# Mutations in a minibinder against a MerR family regulator

The target is a MerR family transcriptional regulator from Pseudomonadota.

Target sequence: MSHEIDAILLEDTKLNLDELARSCQINREWIIERVRWGLLLDEDLITNDPAAWLFDSRSFMRVKRIIAIERDFEGNPELAGLVADLLEEVEVLRARLKASELNED

Starting binder sequence: MSLIEKFVEYLRYRREKLSDYQEDIFENGDDDDEYDALYAYYDAILDSLTSFRDALTIAARSYGVSLDSFSDFFDIIDDL

A model of the two together, with the target as the first chain:
Amino acid sequence: MSHEIDAILLEDTKLNLDELARSCQINREWIIERVRWGLLLDEDLITNDPAAWLFDSRSFMRVKRIIAIERDFEGNPELAGLVADLLEEVEVLRARLKASELNED
Amino acid sequence: MSLIEKFVEYLRYRREKLSDYQEDIFENGDDDDEYDALYAYYDAILDSLTSFRDALTIAARSYGVSLDSFSDFFDIIDDL
Repeated sequence: MSHEIDAILLEDTKLNLDELARSCQINREWIIERVRWGLLLDEDLITNDPAAWLFDSRSFMRVKRIIAIERDFEGNPELAGLVADLLEEVEVLRARLKASELNED
Repeated sequence: MSLIEKFVEYLRYRREKLSDYQEDIFENGDDDDEYDALYAYYDAILDSLTSFRDALTIAARSYGVSLDSFSDFFDIIDDL
């Protein structure tokens, strides 16, 4: 099922800032900027200390998408964020639709 | 306005219309089947992404820009 594939993608591992930057082959400042712009973490998860930030599998997927889309669109983070938002809604709705089919009660 | 700025404006507009549609479906829904409402909203989002892909293709051809310049985006959409 599609939600099982999503769970396999990242093993539900949380990454700190340095681990995320290394895994995505991007510098720490790139991530810090986009967190502060509101593109990567929910507002209630943002603390003053970037070393305390934790990134789950959904955040990791979002970072990979934003990198790819920005690369195609002259580094425009707003466009990348808009597209990433729509892609994430598709994934959420697919999971809800699948769960609805499985939970016929 | 640059091509990229036009695309940002397009996606903002589509996102607004999707939010209006979502509210209409779920606030005013007399639908007997919540599954049908969820599927309709899901399909509207896919249509918006596909329409953006088509608009990008047309604009790129009009400016003589290779579609390979957007290969990562097209890979993402084709995987949907």

All structures and binding outcomes here are computed predictions, not measurements.

## Design 1: Y to F at position 39, L to M at position 56

The predicted outcome for this pair is a loss of affinity. In the starting binder, the first parent, Y39 and L56 on helix 2 lie against target L97 and F73, respectively. The variant has no reliable pose, so the cause is unclear. The parent stays.

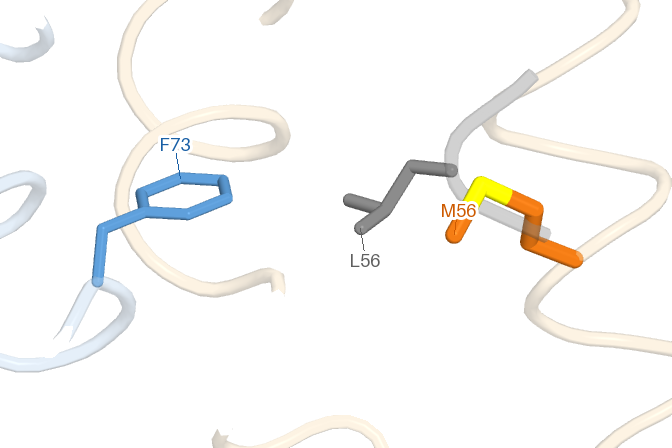
L to M at binder position 56 near target F73, overlaid on the parent's pose, with the old side chain gray, the new one orange and target residues blue. Here and below, any dashes link polar atoms that lie close in one sampled model; a bond that most other predictions lack is treated as absent in the text.

## Design 2: I to L at position 4, D to T at position 72

These mutations seem unfavorable to predicted binding. The parent's I4, on helix 1, touches target F73 and N76. Its D72, on helix 3, contacts target A68 and makes a backbone hydrogen bond with target D72. Threonine removes a like-charge pairing there, yet the variant cannot be placed confidently and is dropped.

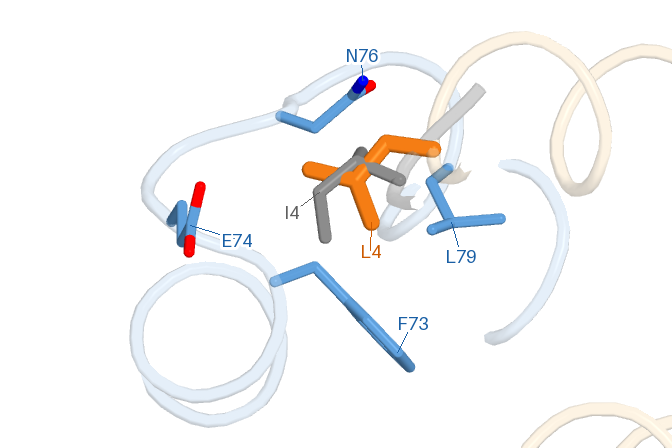
I to L at binder position 4, with target F73, E74, N76 and L79.

## Design 3: Y to M at position 41, F to L at position 73

This pair probably leaves the modelled binder holding the target less tightly. Binder Y41 hydrogen-bonds to target E89 and touches L93, while binder F73 rests against target F73 and V83. Losing the hydroxyl or either ring could matter, but the new pose is too uncertain to tell. The parent stays.

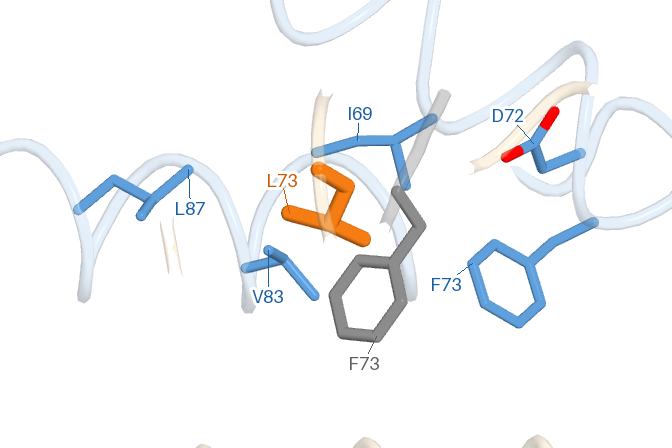
F to L at binder position 73, overlaid on the parent's pose, with target I69, D72, F73, V83 and L87.

## Design 4: Y to L at position 42

The variant with Y to L at position 42 is expected to gain affinity. On helix 2, leucine keeps tyrosine's contacts with target V90, L93, R94 and L97 but gives up the hydrogen bond to R94. This largely nonpolar patch apparently suits an aliphatic side chain better. The design becomes the parent.

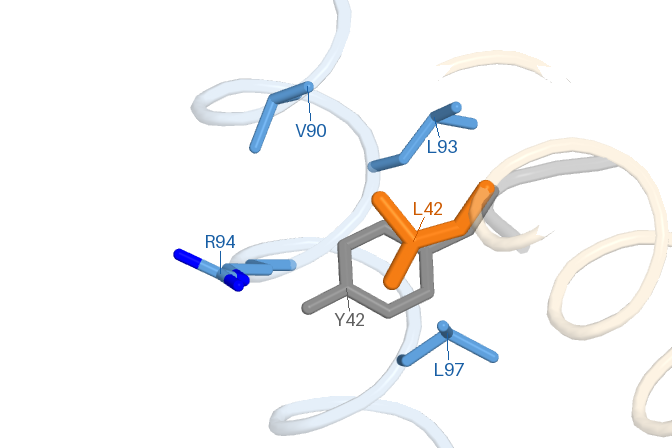
Y to L at binder position 42, with target V90, L93, R94 and L97.

## Design 5: R to S at position 14, F to L at position 73

In this binder, the pair sharply reduces predicted binding and leaves no dependable pose. The parent's R14, on helix 1, has no lasting target contact. Suspicion falls on losing binder F73, as in design 3, though that mutation is never tested alone. Neither change is kept.

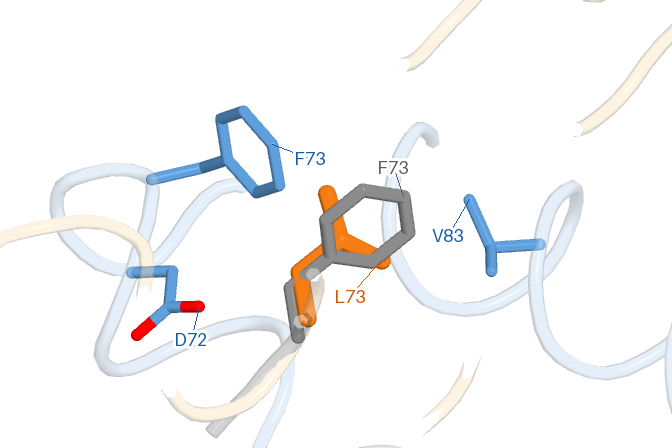
F to L at binder position 73, with target D72, F73 and V83.

## Design 6: Y to R at position 39

The modelled interface after Y to R at position 39 is plausibly as stable as before. Arginine leans on target L97 as tyrosine does, presumably through its aliphatic stem, so this contact seems not to need a ring. The parent stays.

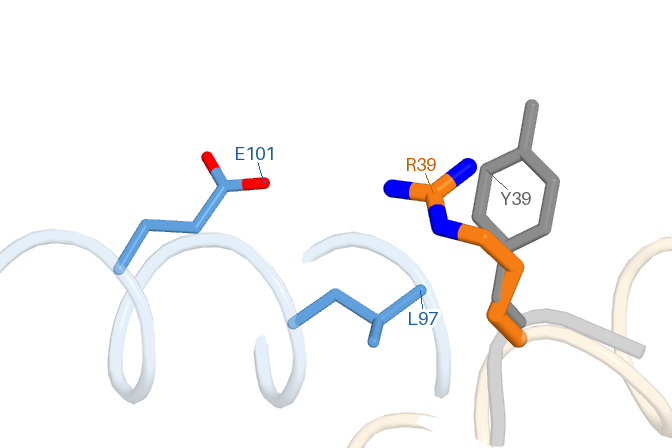
Y to R at binder position 39, with target L97 and E101.

## Design 7: Y to L at position 35, L to M at position 80

For these mutations, the prediction is a gain of affinity. Binder Y35 contacts target L97 and S100 and hydrogen-bonds to E101, whereas leucine only grazes L97, S100 and E104. At the binder's C-terminus, methionine keeps leucine's contact with target L87. The contacts do not explain the gain. Both mutations carry forward.

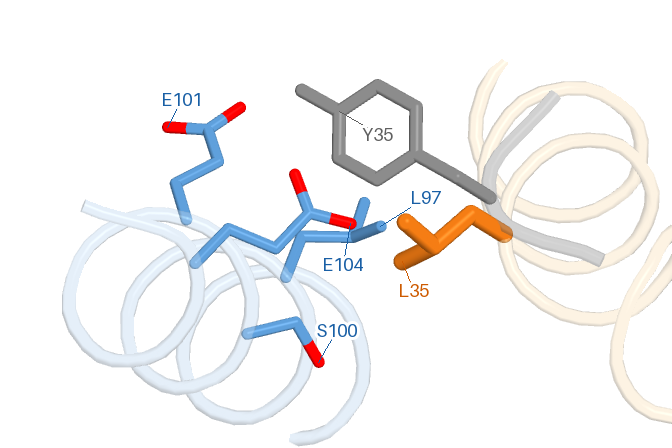
Y to L at binder position 35, with target L97, S100, E101 and E104.

## Design 8: L to Y at position 49

It seems that L to Y at position 49 is highly unfavorable to predicted binding. The parent's leucine, on helix 2, sits against target L86 and L87. The variant has no trustworthy pose, perhaps because a bulky ring with a polar tip cannot fit there. Leucine stays.

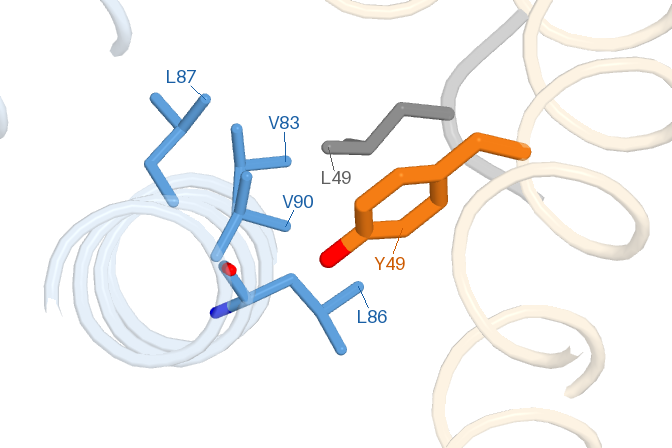
L to Y at binder position 49, with target V83, L86, L87 and V90.

## Design 9: L to E at position 42, D to T at position 72

Together, these probably leave the modelled binder holding the target far less tightly. Binder E42 forms a salt bridge with target R94 but loses leucine's packing against V90, L93 and R94. Binder T72 keeps the contact with target A68 and the backbone hydrogen bond. Lost nonpolar packing is the likelier cause, though it is not isolated. The parent stays.

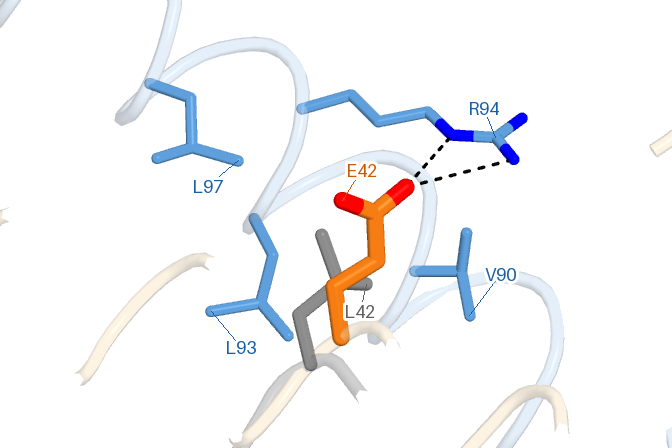
L to E at binder position 42, with target V90, L93, R94 and L97.

## Design 10: Y to R at position 39, M to L at position 80

This variant is expected to lose affinity. Binder R39 still touches target L97 and replaces a hydrogen bond to E101 with a salt bridge. Binder L80 still touches target L87. Since arginine is neutral in design 6, the result suggests that methionine helps at position 80, although the contacts do not show why. The parent stays.

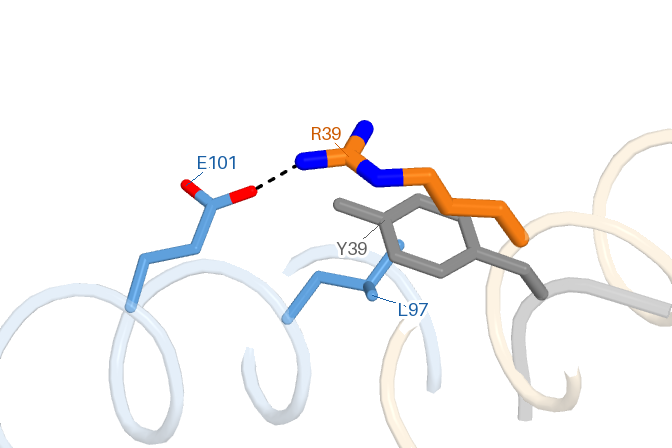
Y to R at binder position 39, with target L97 and E101.

## Design 11: L to I at position 11, L to H at position 42

Here the two mutations greatly reduce predicted binding, and no clear pose emerges. The parent's L11 meets target L79 and L82, and its L42 meets V90, L93 and R94. Polar histidine may suit that patch poorly, but isoleucine's different branching could also contribute. Both are dropped.

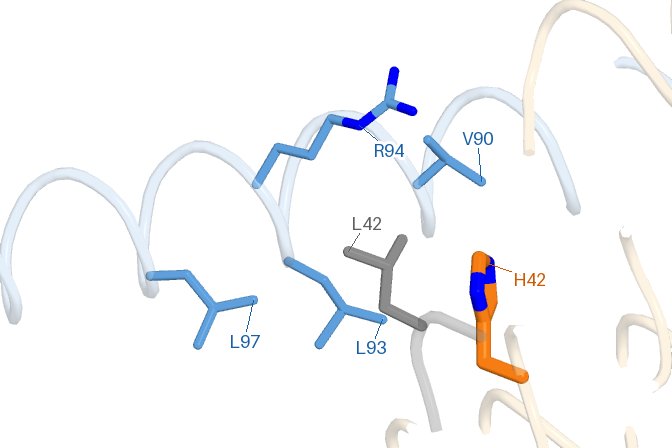
L to H at binder position 42, overlaid on the parent's pose, with target V90, L93, R94 and L97.

## Design 12: L to M at position 42, S to Q at position 69

The computed interface after these mutations is plausibly more stable. Binder M42 covers target V90, L93 and R94 and reaches L97, which leucine no longer does in this parent. On helix 3, serine only brushes target D72, while the longer glutamine hydrogen-bonds to its backbone. Either added contact could help. This design becomes the parent.

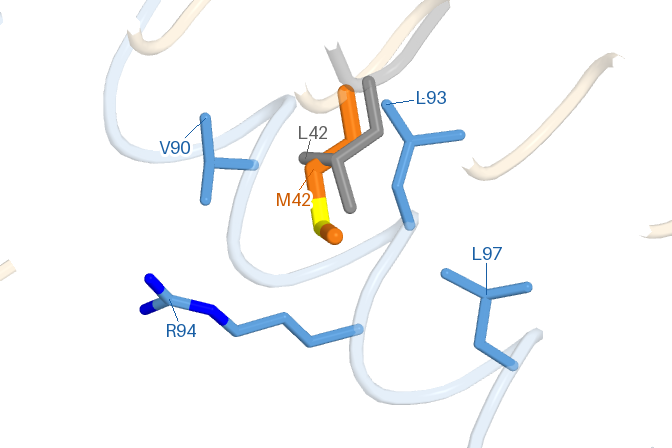
L to M at binder position 42, with target V90, L93, R94 and L97.

## Design 13: F to L at position 7, L to I at position 38

The predicted outcome of this pair is a gain of affinity. Binder F7 scarcely reaches target F73 and L79, whereas leucine settles against F73. Binder I38 extends leucine's contact with target L97 to L93 and R96.

Elsewhere, binder F52 meets target L79 and binder S71 gains a backbone hydrogen bond with target D72. Binder L11 loses contact with target L79, and binder Y41 and I45 stop packing against target E89. A better fit at either mutated site may explain the gain. Both carry forward.

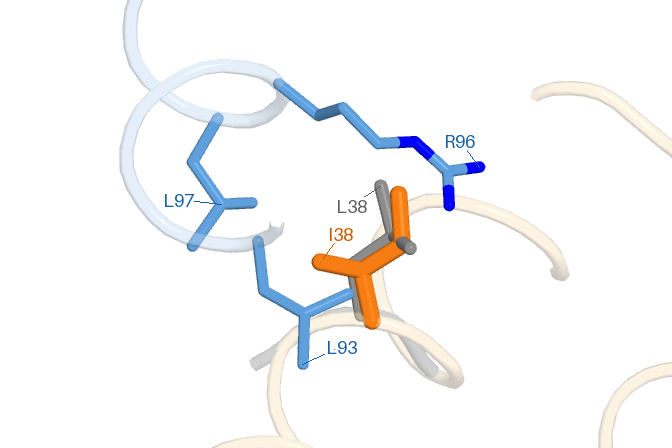
L to I at binder position 38, with target L93, R96 and L97.

## Design 14: I to M at position 76

I to M at position 76 seems inconsequential for predicted binding. On helix 3, methionine keeps the contact with target I69 and adds R65 and L87. Binder Y41 and I45 regain packing against target E89, but binder S71 loses its backbone hydrogen bond. These changes may cancel. The parent stays.

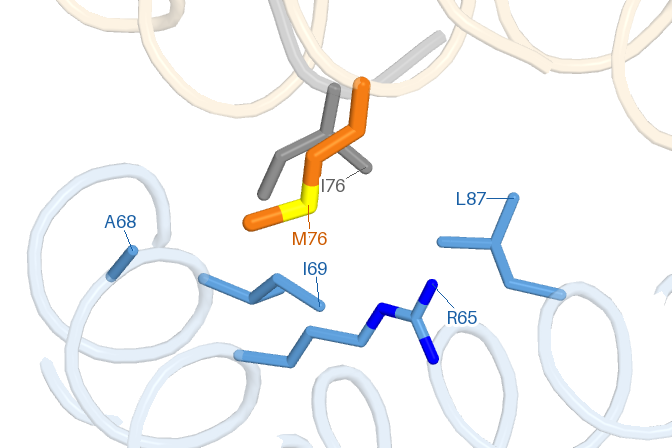
I to M at binder position 76, with target R65, A68, I69 and L87.

## Design 15: V to K at position 8, Q to Y at position 69

This pair probably leaves the modelled binder holding the target much less tightly. Binder K8 keeps valine's contact with target L79 and adds a salt bridge to E78. Binder Y69 touches target D72 but loses glutamine's hydrogen bond. That loss, or a charge beside target L79, may outweigh the salt bridge. Neither mutation is kept.

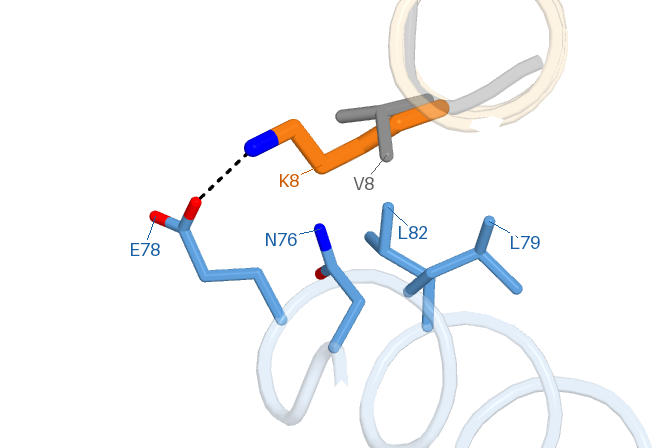
V to K at binder position 8, with target N76, E78, L79 and L82.

## Design 16: L to Y at position 7, Y to P at position 39

This variant is expected to lose a great deal of affinity. Binder Y7 gives up leucine's contact with target F73 and finds no stable replacement. Binder P39 still touches target L97, but binder M42 no longer does. Proline lacks a backbone NH and may distort helix 2, so either mutation could be responsible. The parent stays.

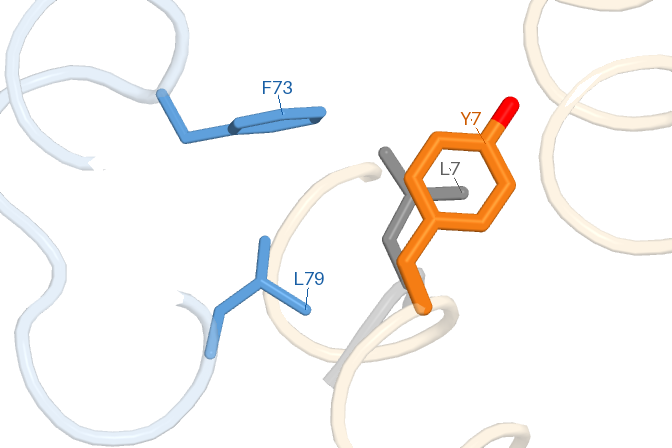
L to Y at binder position 7, with target F73 and L79.

## Design 17: V to I at position 8, I to L at position 76

In this binder, these conservative mutations reduce predicted binding. Binder I8 touches target L79 as valine does, and binder L76 keeps target I69 while adding L87. Binder Y39 gains a hydrogen bond to target E101, while binder F52 leaves target L79. The contacts offer no clear explanation. The parent stays.

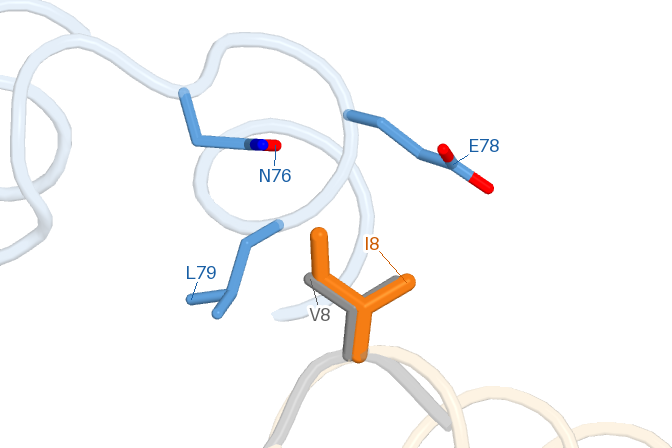
V to I at binder position 8, with target N76, E78 and L79.

## Design 18: I to F at position 4, L to A at position 7

The modelled interface after this pair is plausibly less stable. Binder F4 keeps target F73 and E74 but loses N76. Binder A7 loses target F73 and only skims L79, which binder F52 also leaves. Alanine may be too small to replace leucine, though the mutations are not separated. The parent stays.

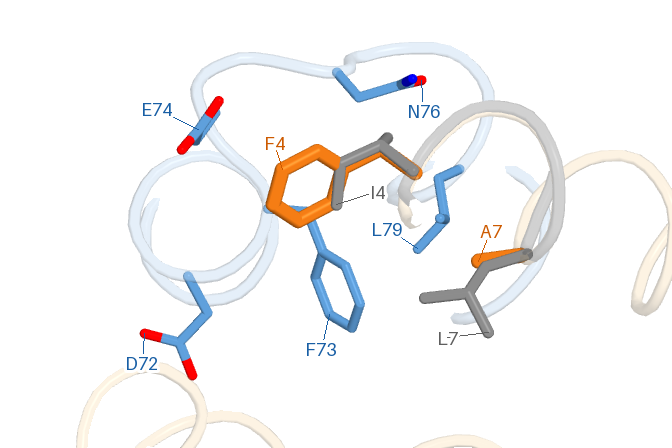
I to F at binder position 4 and L to A at position 7, with target D72, F73, E74, N76 and L79.

## The final binder

Design 13 is the best overall, with a confidently modelled interface and far better predicted binding than the start. It carries L7, L35, I38, M42, Q69 and M80.

Final sequence: MSLIEKLVEYLRYRREKLSDYQEDIFENGDDDDELDAIYAYMDAILDSLTSFRDALTIAARSYGVSLDQFSDFFDIIDDM

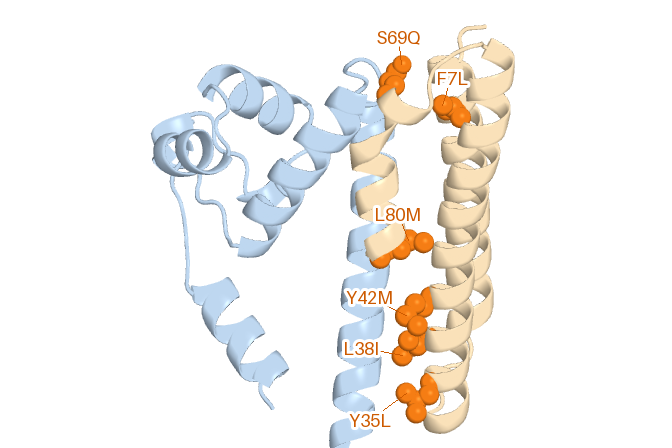
The final complex, with the target pale blue, the binder pale orange and side chains that differ from the start as orange spheres.

## What this target wants from a binder

The predictions favor nonpolar side chains along the target's helical stripe of L86, L87, V90, L93 and L97, covered by binder I38, M42, I45, L46, L49 and M80. Position 42 does best with methionine or leucine, and position 80 appears to prefer methionine.

Around target F73 and L79, they favor keeping aliphatic I4, L7 and V8 on the binder, along with aromatic F52, F70 and F73. Polar contacts border these patches: binder Q69 with the backbone of target D72, binder Y41 with target E89, and binder R12 and E34 with target E78 and R96, respectively. Binder position 39 tolerates arginine, and position 76 tolerates methionine.

The predictions argue against tyrosine at binder position 49. Less certainly, because these mutations come in pairs, they disfavor glutamate or histidine at 42, leucine at 73, tyrosine or alanine at 7, and proline at 39. None of the designs that add a salt bridge at a mutated position improves predicted binding, so nonpolar fit appears to be the better guide.